Designing a minibinder for a DUF4367 domain-containing protein

How can a small helical protein hold on to a surface where acidic, basic and nonpolar side chains lie close together? That is the problem posed by this site, made largely of strands and loops, on a DUF4367 domain-containing protein from Selenomonadaceae.

Target sequence: MKKYHVKRVLLTGLAAALFFGGDGHVQAAPSPLVEYASVRDAWAVVGLPVYTPTLLPVGYVQKDIIVIDNRLAEIFYRNEAGKEILFRMAKGDSDISGNNNVYEVNKVVQVGRQYIRVKGTEKRVSLALWARNGYTFSISFEEPVSVEAVQAIVDTIPWQ

Starting binder, 65 residues long: GLSPEVRVIVNRFQTHLNDLKQLARESLGDGEYHKSMTQHYKALRKAYLKFLKDNVSDEEAKKLQ

Folding the sequences together gives this model.
Amino acid sequence: MKKYHVKRVLLTGLAAALFFGGDGHVQAAPSPLVEYASVRDAWAVVGLPVYTPTLLPVGYVQKDIIVIDNRLAEIFYRNEAGKEILFRMAKGDSDISGNNNVYEVNKVVQVGRQYIRVKGTEKRVSLALWARNGYTFSISFEEPVSVEAVQAIVDTIPWQ
Amino acid sequence: GLSPEVRVIVNRFQTHLNDLKQLARESLGDGEYHKSMTQHYKALRKAYLKFLKDNVSDEEAKKLQ
């Protein structure tokens, strides 16, 4: 599988250039999706402190880092089976997950002194959402994990 | 089913299509920005459909849009 390890506009930039950049003098508008080589650079573009997970389920490694519209930063993690974890952070307090799915379970659980919303099934979490001090976060699991695993992961994210 | 490599790309397309759709919806009060986000959504969707055509069987592609 080919990976993008340098800052460049992924698929959308090439498609936008080919689709909107006709034969005239009009340039296609820049893609809102921009890939970065490092978390530091991506988070800096949005103006975010680097509050990212330091614990992941076994076998997950960091893959792609993307900033959307200079307002939302995301990291894709992937295991050998190709299952993904998607972590997102932005300024504000809204749901930035990009996930419109309806879940059987939608409840609040505690992590230290903060509360997070978890969505999934009775025993397994597919999506966790939280906001604190003007920042909003989501983490989603293509392969759902236990509530305890989510709590442990969120607890590793640096915070003041 | 899809190979792991193809599934990763499909999932990324679907996630970012949702993002661009949401950006377009949120920008209705800003005509130039709304037009730009709508154009990017359409371009990304076109790239997605081409990717499916090139990498996924016709039967499976219909399930994925």
């Amino acid at each position: 599988m080919k990976k993008y390890h340098v800052k460049r506009v992924l698929l959308t930039g090439l498609a936008a250039a080919l689709f909107f950049g006709g034969d005239g003098h009009v340039q296609a508008a820049p893609s809102p999706l921009v890939e970065y080589a490092s978390v530091r650079d991506a988070w800096a573009v949005v103006g975010l402190p680097v509050y990212t997970p330091t614990l992941l389920p076994v076998g997950y490694v960091q893959k792609d880092i993307i900033v959307i519209d200079n307002r939302l930063a995301e990291i894709f993690y992937r295991n050998e089976a190709g299952k993904e974890i998607l972590f997102r952070m932005a300024k504000g307090d809204s749901d930035i997950s990009g996930n419109n799915n309806v879940y059987e379970v939608n409840k609040v659980v505690q992590v230290g002194r903060q509360y997070i919303r978890v969505k999934g099934t009775e025993k397994r979490v597919s999506l966790a959402l939280w906001a604190r001090n003007g920042y909003t976060f989501s983490i989603s699991f293509e392969e759902p994990v236990s509530v305890e695993a989510v709590q442990a992961i969120v607890d590793t994210i640096p915070w003041q | 089913g899809l190979s792991p490599e193809v599934r990763v790309i499909v999932n990324r397309f679907q996630t970012h299509l949702n993002d661009l759709k949401q950006l377009a919806r949120e920008s209705l009060g800003d005509g130039e920005y709304h037009k730009s986000m709508t154009q990017h959504y359409k371009a990304l969707r076109k790239a997605y459909l081409k990717f499916l055509k090139d990498n996924v069987s016709d039967e499976e592609a219909k399930k994925l849009q």

All structures and outcomes here are computed, and experiments might show something different. Each round makes one or two substitutions in the running best, initially the starting binder.

Problem 1. What does tryptophan in place of Arg7, in the binder's first helix, do?

Solution. Predicted binding is much weaker. The arginine forms a salt bridge with target Glu142 and a hydrogen bond to the backbone of target Ala81, despite the like charge of target Lys83 nearby. The variant has no reliable pose, plausibly because a bulky, neutral ring cannot replace that charge pairing.

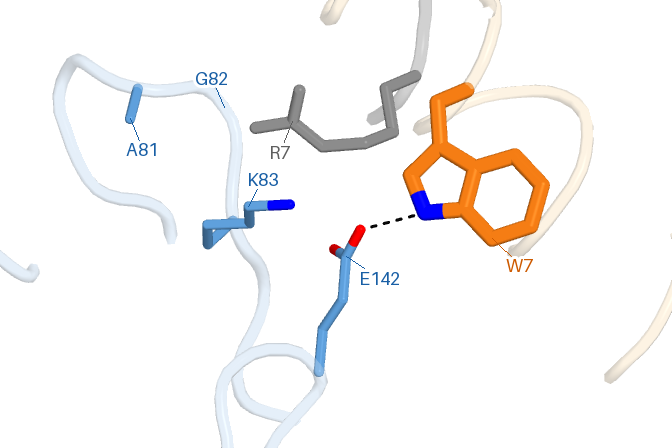
Tryptophan (orange) in place of Arg7 (gray), with target Ala81, Gly82, Lys83 and Glu142 in blue. Only one of the repeated predictions is pictured each time, with dashes for its possible hydrogen bonds; the description keeps to bonds found in a majority of the models.

Problem 2. What about lysine in place of Arg12, with isoleucine in place of Ala47?

Solution. The pair is predicted to be highly deleterious. Arg12 rests against target Phe76 and Asp64, forming a salt bridge with the latter, while Ala47, in the second helix, has no lasting target contact. The variant cannot be placed with confidence, and this round cannot divide the blame.

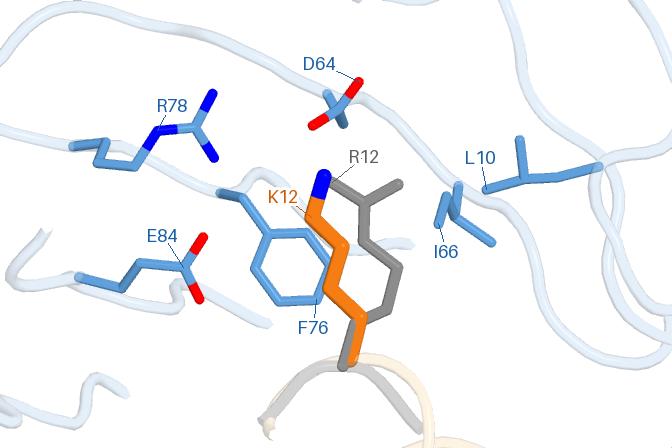
Lysine in place of Arg12, overlaid on the earlier pose, with target Asp64, Phe76 and Arg78.

Problem 3. How does glutamate in place of His40, in the second helix, fare?

Solution. It underperforms badly in silico. The histidine hydrogen-bonds to the target backbone at Ala29 and Pro30 and lies against Ser31 and Pro32 in the same target loop. No dependable pose emerges for glutamate, whose carboxylate probably cannot donate the hydrogen bonds that histidine can.

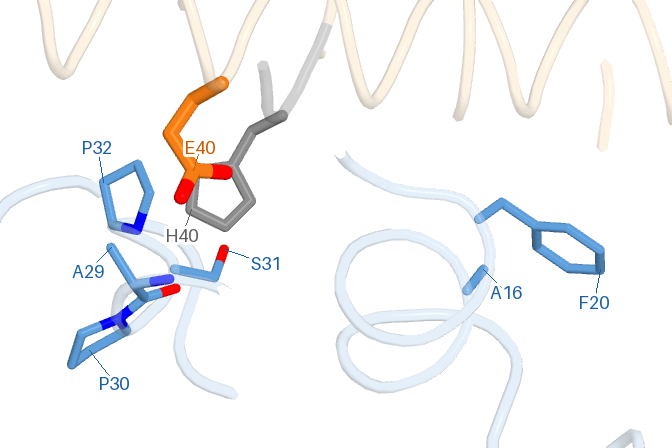
Glutamate in place of His40, with target Ala29, Pro30, Ser31 and Pro32.

Problem 4. What follows from asparagine in place of Arg12?

Solution. Predicted binding is greatly reduced, and the pose becomes uncertain. Short and uncharged, asparagine presumably gives up both the salt bridge to target Asp64 and the reach needed to cover target Phe76.

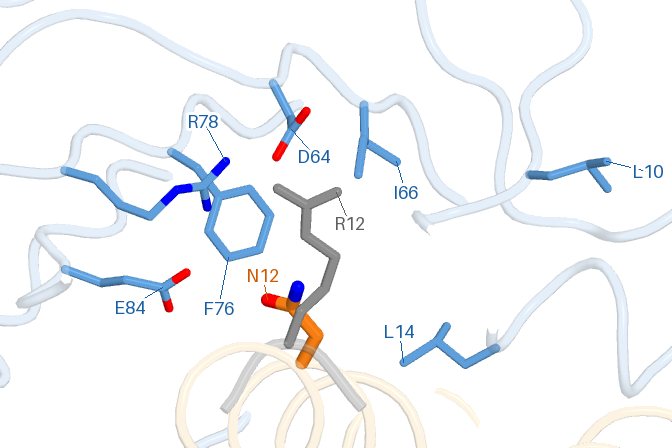
Asparagine in place of Arg12, with target Asp64, Phe76, Arg78 and Glu84.

Problem 5. What happens with aspartate in place of Val8 and tryptophan in place of Ala43?

Solution. Together they are predicted to be very harmful. Val8 nestles against target Arg78 and Gly82, whereas Ala43 has no consistent partner. A charge in a packed spot or extra bulk on the second helix could be responsible, but there is no trustworthy pose to inspect.

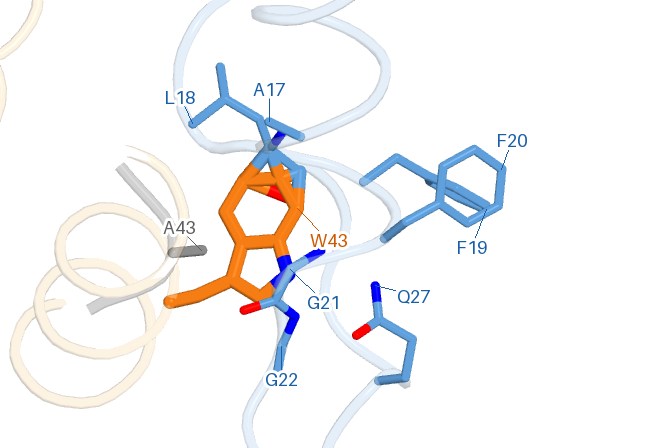
Tryptophan in place of Ala43, with target Ala17, Leu18, Phe19 and Phe20.

Problem 6. What is the effect of methionine in place of Lys46, in the second helix?

Solution. It is predicted to be neutral, and the running best keeps lysine. The lysine makes no steady contact and methionine only grazes target Phe20, apparently too little to matter.

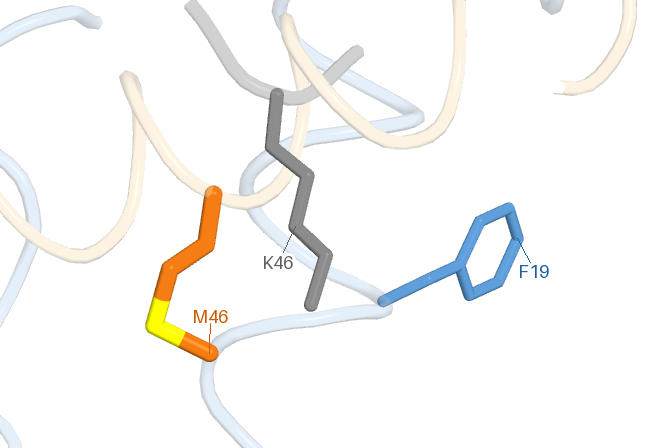
Methionine in place of Lys46, with target Phe19.

Problem 7. How about tyrosine in place of Asn11, with isoleucine in place of Leu44?

Solution. Predicted binding is far weaker, with no settled pose. Asn11 hydrogen-bonds to target Glu142, and Leu44 just brushes target Leu33. A large ring may not fit where the small amide does, although the isoleucine could also contribute.

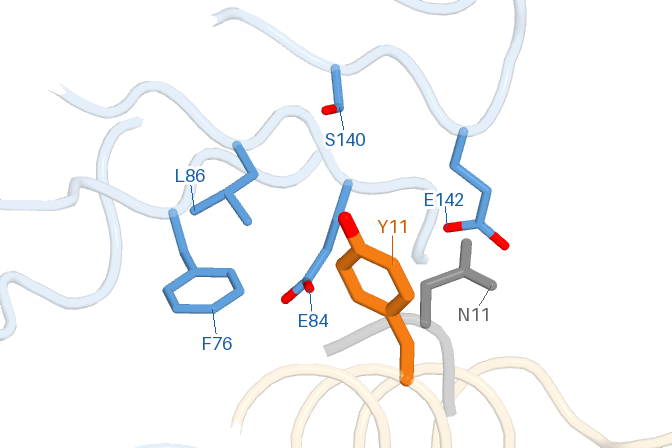
Tyrosine in place of Asn11, with target Phe76, Glu84, Leu86 and Glu142.

Problem 8. What does alanine in place of Pro4, early in the first helix, do?

Solution. Predicted binding is essentially unchanged, so proline stays. Proline lightly touches target Ala81 and Gly82, and alanine only the former. The binder shifts and its Asn11 loses the hydrogen bond to target Glu142, which suggests that this bond is dispensable here.

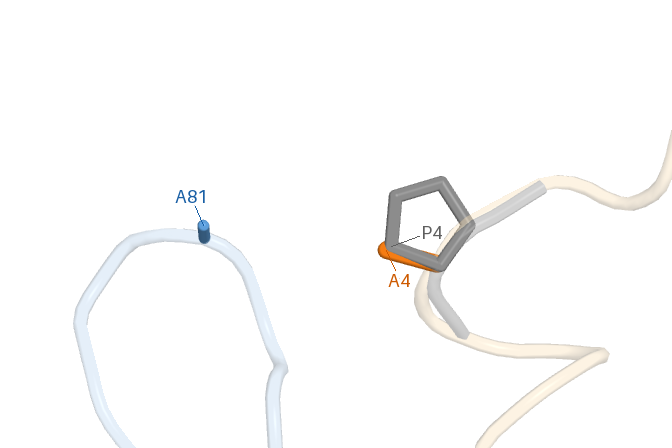
Alanine in place of Pro4, with target Ala81 and the old binder overlaid on the new pose.

Problem 9. What comes of glutamine in place of Arg7, combined with glutamate in place of His40?

Solution. The combination is predicted to be strongly deleterious and yields no reliable pose. It removes both the charge that pairs with target Glu142 and the ring that meets the target loop around Pro30. Since the glutamate alone is very costly in round 3, glutamine's share is unknown.

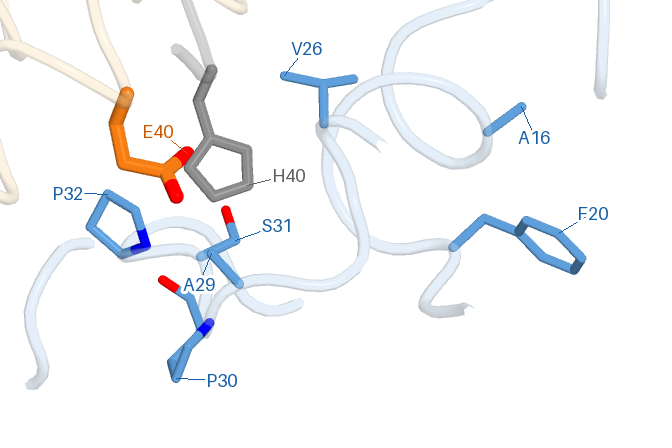
Glutamate in place of His40, with target Val26, Ala29, Pro30 and Pro32.

Problem 10. How do leucine in place of Pro4 and glutamate in place of Gln39 perform?

Solution. They underperform the running best in silico. Leucine sits more fully against target Ala81 and Gly82 than proline does, and the pose moves, while binder position 39 has no steady contact before or after. These contacts do not explain the loss.

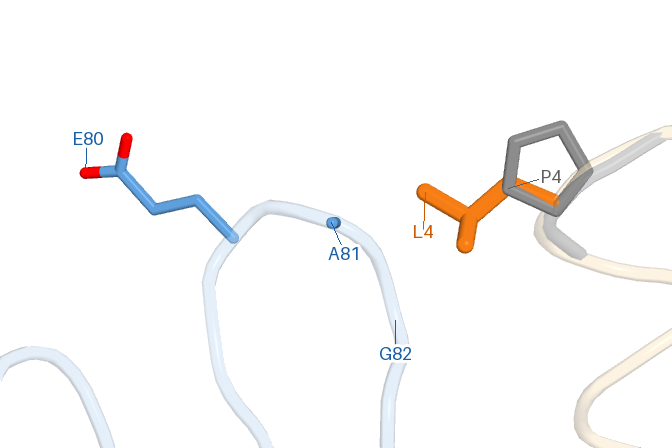
Leucine in place of Pro4, with target Glu80, Ala81 and Gly82 and the old binder overlaid on the new pose.

Problem 11. What does lysine in place of Arg12 do alone?

Solution. Predicted binding is reduced, though less than in round 2, implying that the isoleucine there adds to the damage. The pose is again uncertain. Lysine keeps the positive charge, so arginine's flat, broad guanidinium group probably matters too, beside target Asp64 and Phe76.

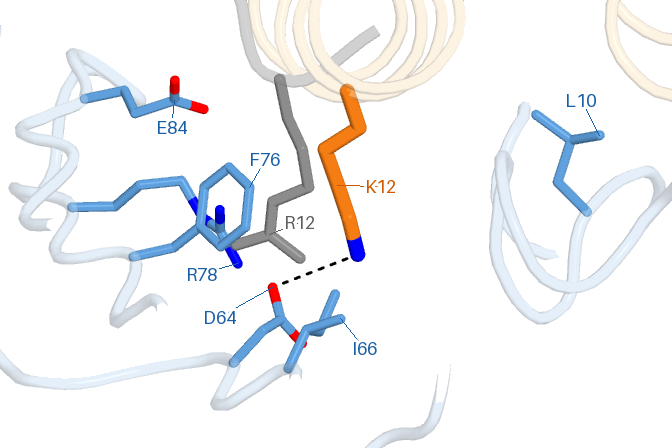
Lysine in place of Arg12, with target Asp64, Ile66, Phe76 and Glu84.

Problem 12. What about aspartate in place of Thr15, midway along the first helix?

Solution. It is predicted to be very harmful. Threonine only skims target Leu86 and Arg88, and the variant has no dependable pose, so the contacts explain little. Stripping water from a carboxylate may cost more than attraction to that arginine repays.

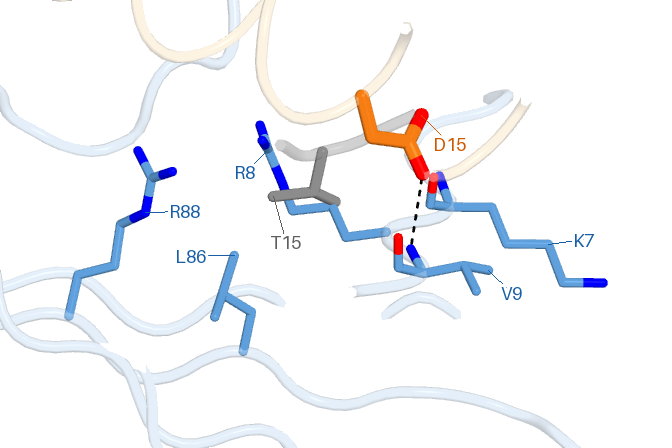
Aspartate in place of Thr15, with target Val9, Leu86 and Arg88.

Problem 13. What results from valine in place of Met37 and asparagine in place of His40?

Solution. Predicted binding is weaker, and the binder's placement is unclear. Both original side chains lean on target Pro32. Their smaller replacements may fall short of that loop, but their effects cannot be separated.

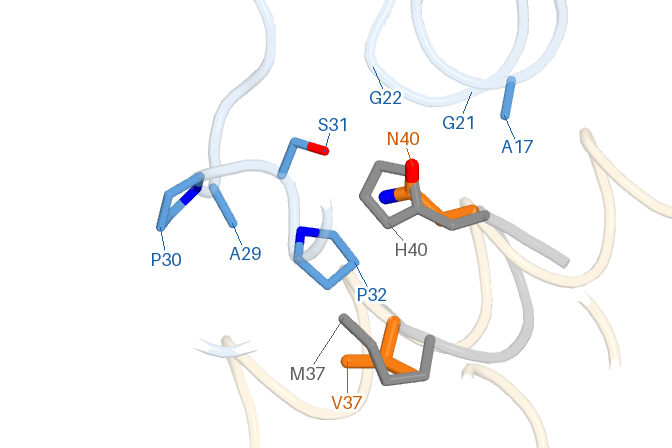
Valine in place of Met37 and asparagine in place of His40, with target Ala29, Pro30, Ser31 and Pro32.

Problem 14. How do isoleucine in place of Val8 and arginine in place of Gln22, both in the first helix, fare?

Solution. Predicted binding is greatly improved, and both substitutions enter the running best. Isoleucine keeps valine's contacts with target Arg78 and Gly82 and also reaches target Glu84. Gln22 has no steady partner, while Arg22 lies near the like charge of target Arg88, hardly an obvious advantage.

The pose shifts, bringing binder Thr15 and Asn18 against target Gly98. Meanwhile binder Arg7 and His40 lose their hydrogen bonds to target Ala81 and Ala29, respectively, and binder His16 leaves target Phe76. Fuller packing may explain the gain, but neither substitution can be credited alone.

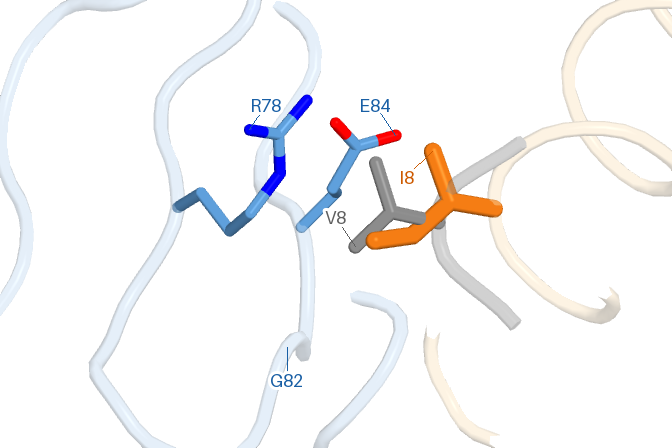
Isoleucine in place of Val8, with target Arg78, Gly82 and Glu84.

Problem 15. What happens with serine in place of Glu5 and lysine in place of Asp19?

Solution. The variant greatly underperforms the new running best in silico and lacks a reliable pose. Glu5 has no regular contact, but Asp19 lies against target Ile68 and, though near target Glu74, forms a salt bridge with target Arg88. Reversing that charge is the likelier cause, although it is not tested alone.

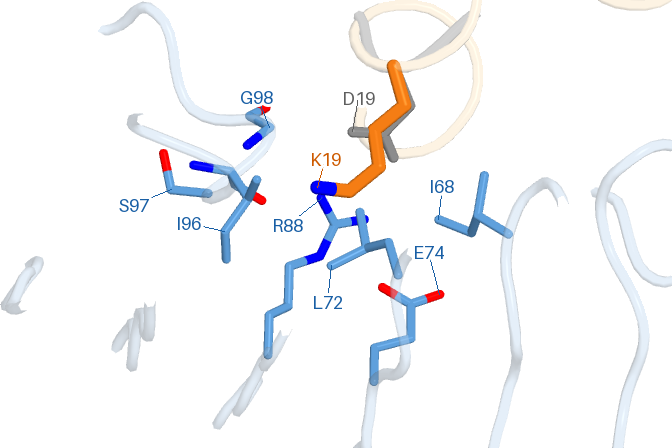
Lysine in place of Asp19, overlaid on the earlier pose, with target Ile68, Glu74 and Arg88.

Problem 16. What does glutamate in place of His40 do in the present running best?

Solution. It is predicted to be deleterious, though less severely than in round 3. Glutamate still rests on target Pro32 but loses histidine's hydrogen bond to the backbone of target Pro30, consistent with this loop preferring a donor.

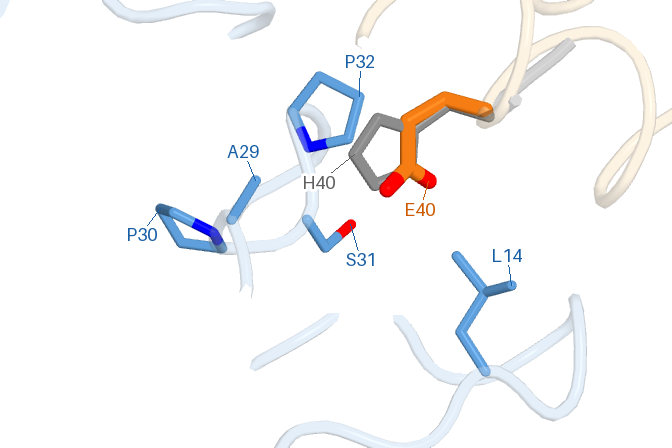
Glutamate in place of His40, with target Leu14, Pro30, Ser31 and Pro32.

Problem 17. What is the effect of asparagine in place of Arg7?

Solution. Predicted binding is sharply reduced. Here arginine hydrogen-bonds to the backbone of target Gly82 and lies along target Glu142 in a salt bridge; asparagine offers only a hydrogen bond to that glutamate. As the pose moves, binder Thr15 leaves target Gly98 and binder His40 meets target Ser31. Taken with round 1, this suggests a need for both reach and positive charge.

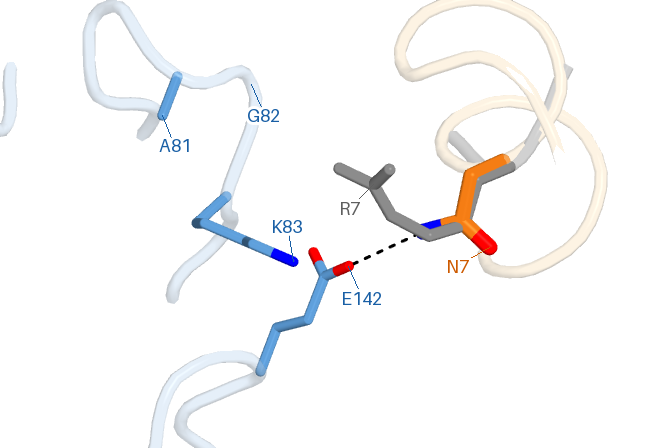
Asparagine in place of Arg7, with target Gly82, Lys83 and Glu142.

Problem 18. How about phenylalanine in place of Leu23, late in the first helix?

Solution. It is predicted to be beneficial and is carried forward. Leucine contacts target Asp69, whereas the ring spreads across target Ile68, Asp69, Arg71 and Leu72, and this broader packing probably accounts for the gain. Binder Asp19 also loses its contact with target Ile68 and its closeness to target Glu74, which may ease some repulsion.

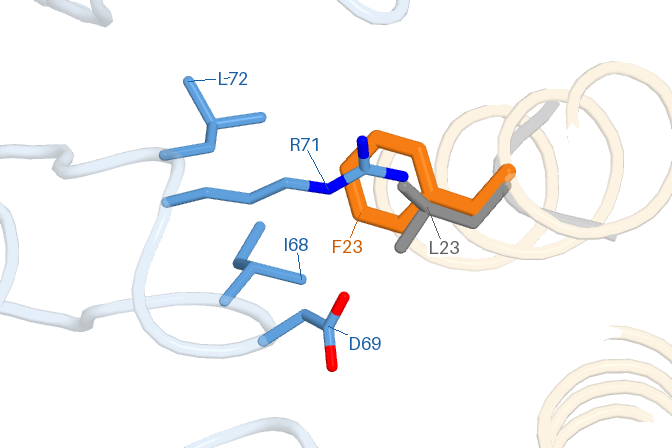
Phenylalanine in place of Leu23, with target Ile68, Asp69, Arg71 and Leu72.

Problem 19. What follows from lysine in place of Glu5 and histidine in place of Asp19?

Solution. The pair is predicted to be very harmful, leaving no convincing pose. Glu5 merely grazes target Tyr4, while Asp19 pairs with target Arg88. As in round 15, losing that salt bridge is a reasonable explanation, but both rounds also alter binder position 5.

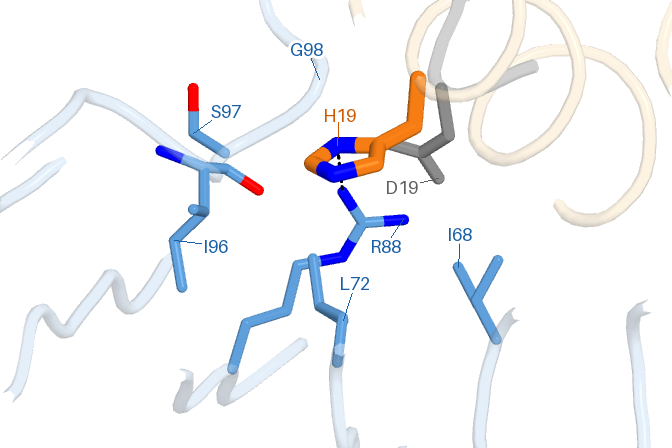
Histidine in place of Asp19, with target Ile68, Leu72, Arg88 and Gly98.

The overall best comes from round 18 and carries isoleucine in place of Val8, arginine in place of Gln22 and phenylalanine in place of Leu23. It far outperforms the start in silico, with a confidently modelled interface.

Final sequence: GLSPEVRIIVNRFQTHLNDLKRFARESLGDGEYHKSMTQHYKALRKAYLKFLKDNVSDEEAKKLQ

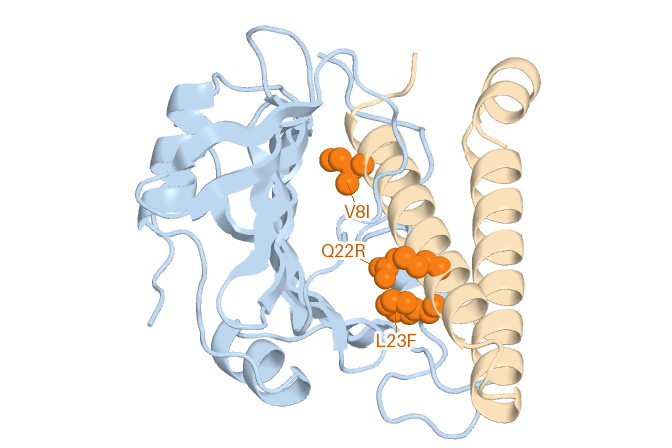
The final complex, with the target pale blue, the binder pale orange and side chains that differ from the start as orange spheres.

What, then, does this target want? The predictions favor a first helix that matches its charges: arginine at binder position 7 for target Glu142, arginine at 12 for target Asp64 and Glu84, and probably aspartate at 19 for target Arg88. They favor generous nonpolar packing alongside, with an aromatic ring at binder position 23 and isoleucine at 8, the latter supported only together with Arg22. On the second helix, they favor histidine at 40, which can both hydrogen-bond to the target loop around Pro30 and rest against it. Binder His16 and Tyr33 add modelled hydrogen bonds but remain untested.

The predictions argue against replacing Arg7 with a neutral residue, replacing Arg12 even with lysine, or putting an acid at binder position 15 or 40. Less certainly, they also disfavor an acid at 8 and the loss of the acid at 19.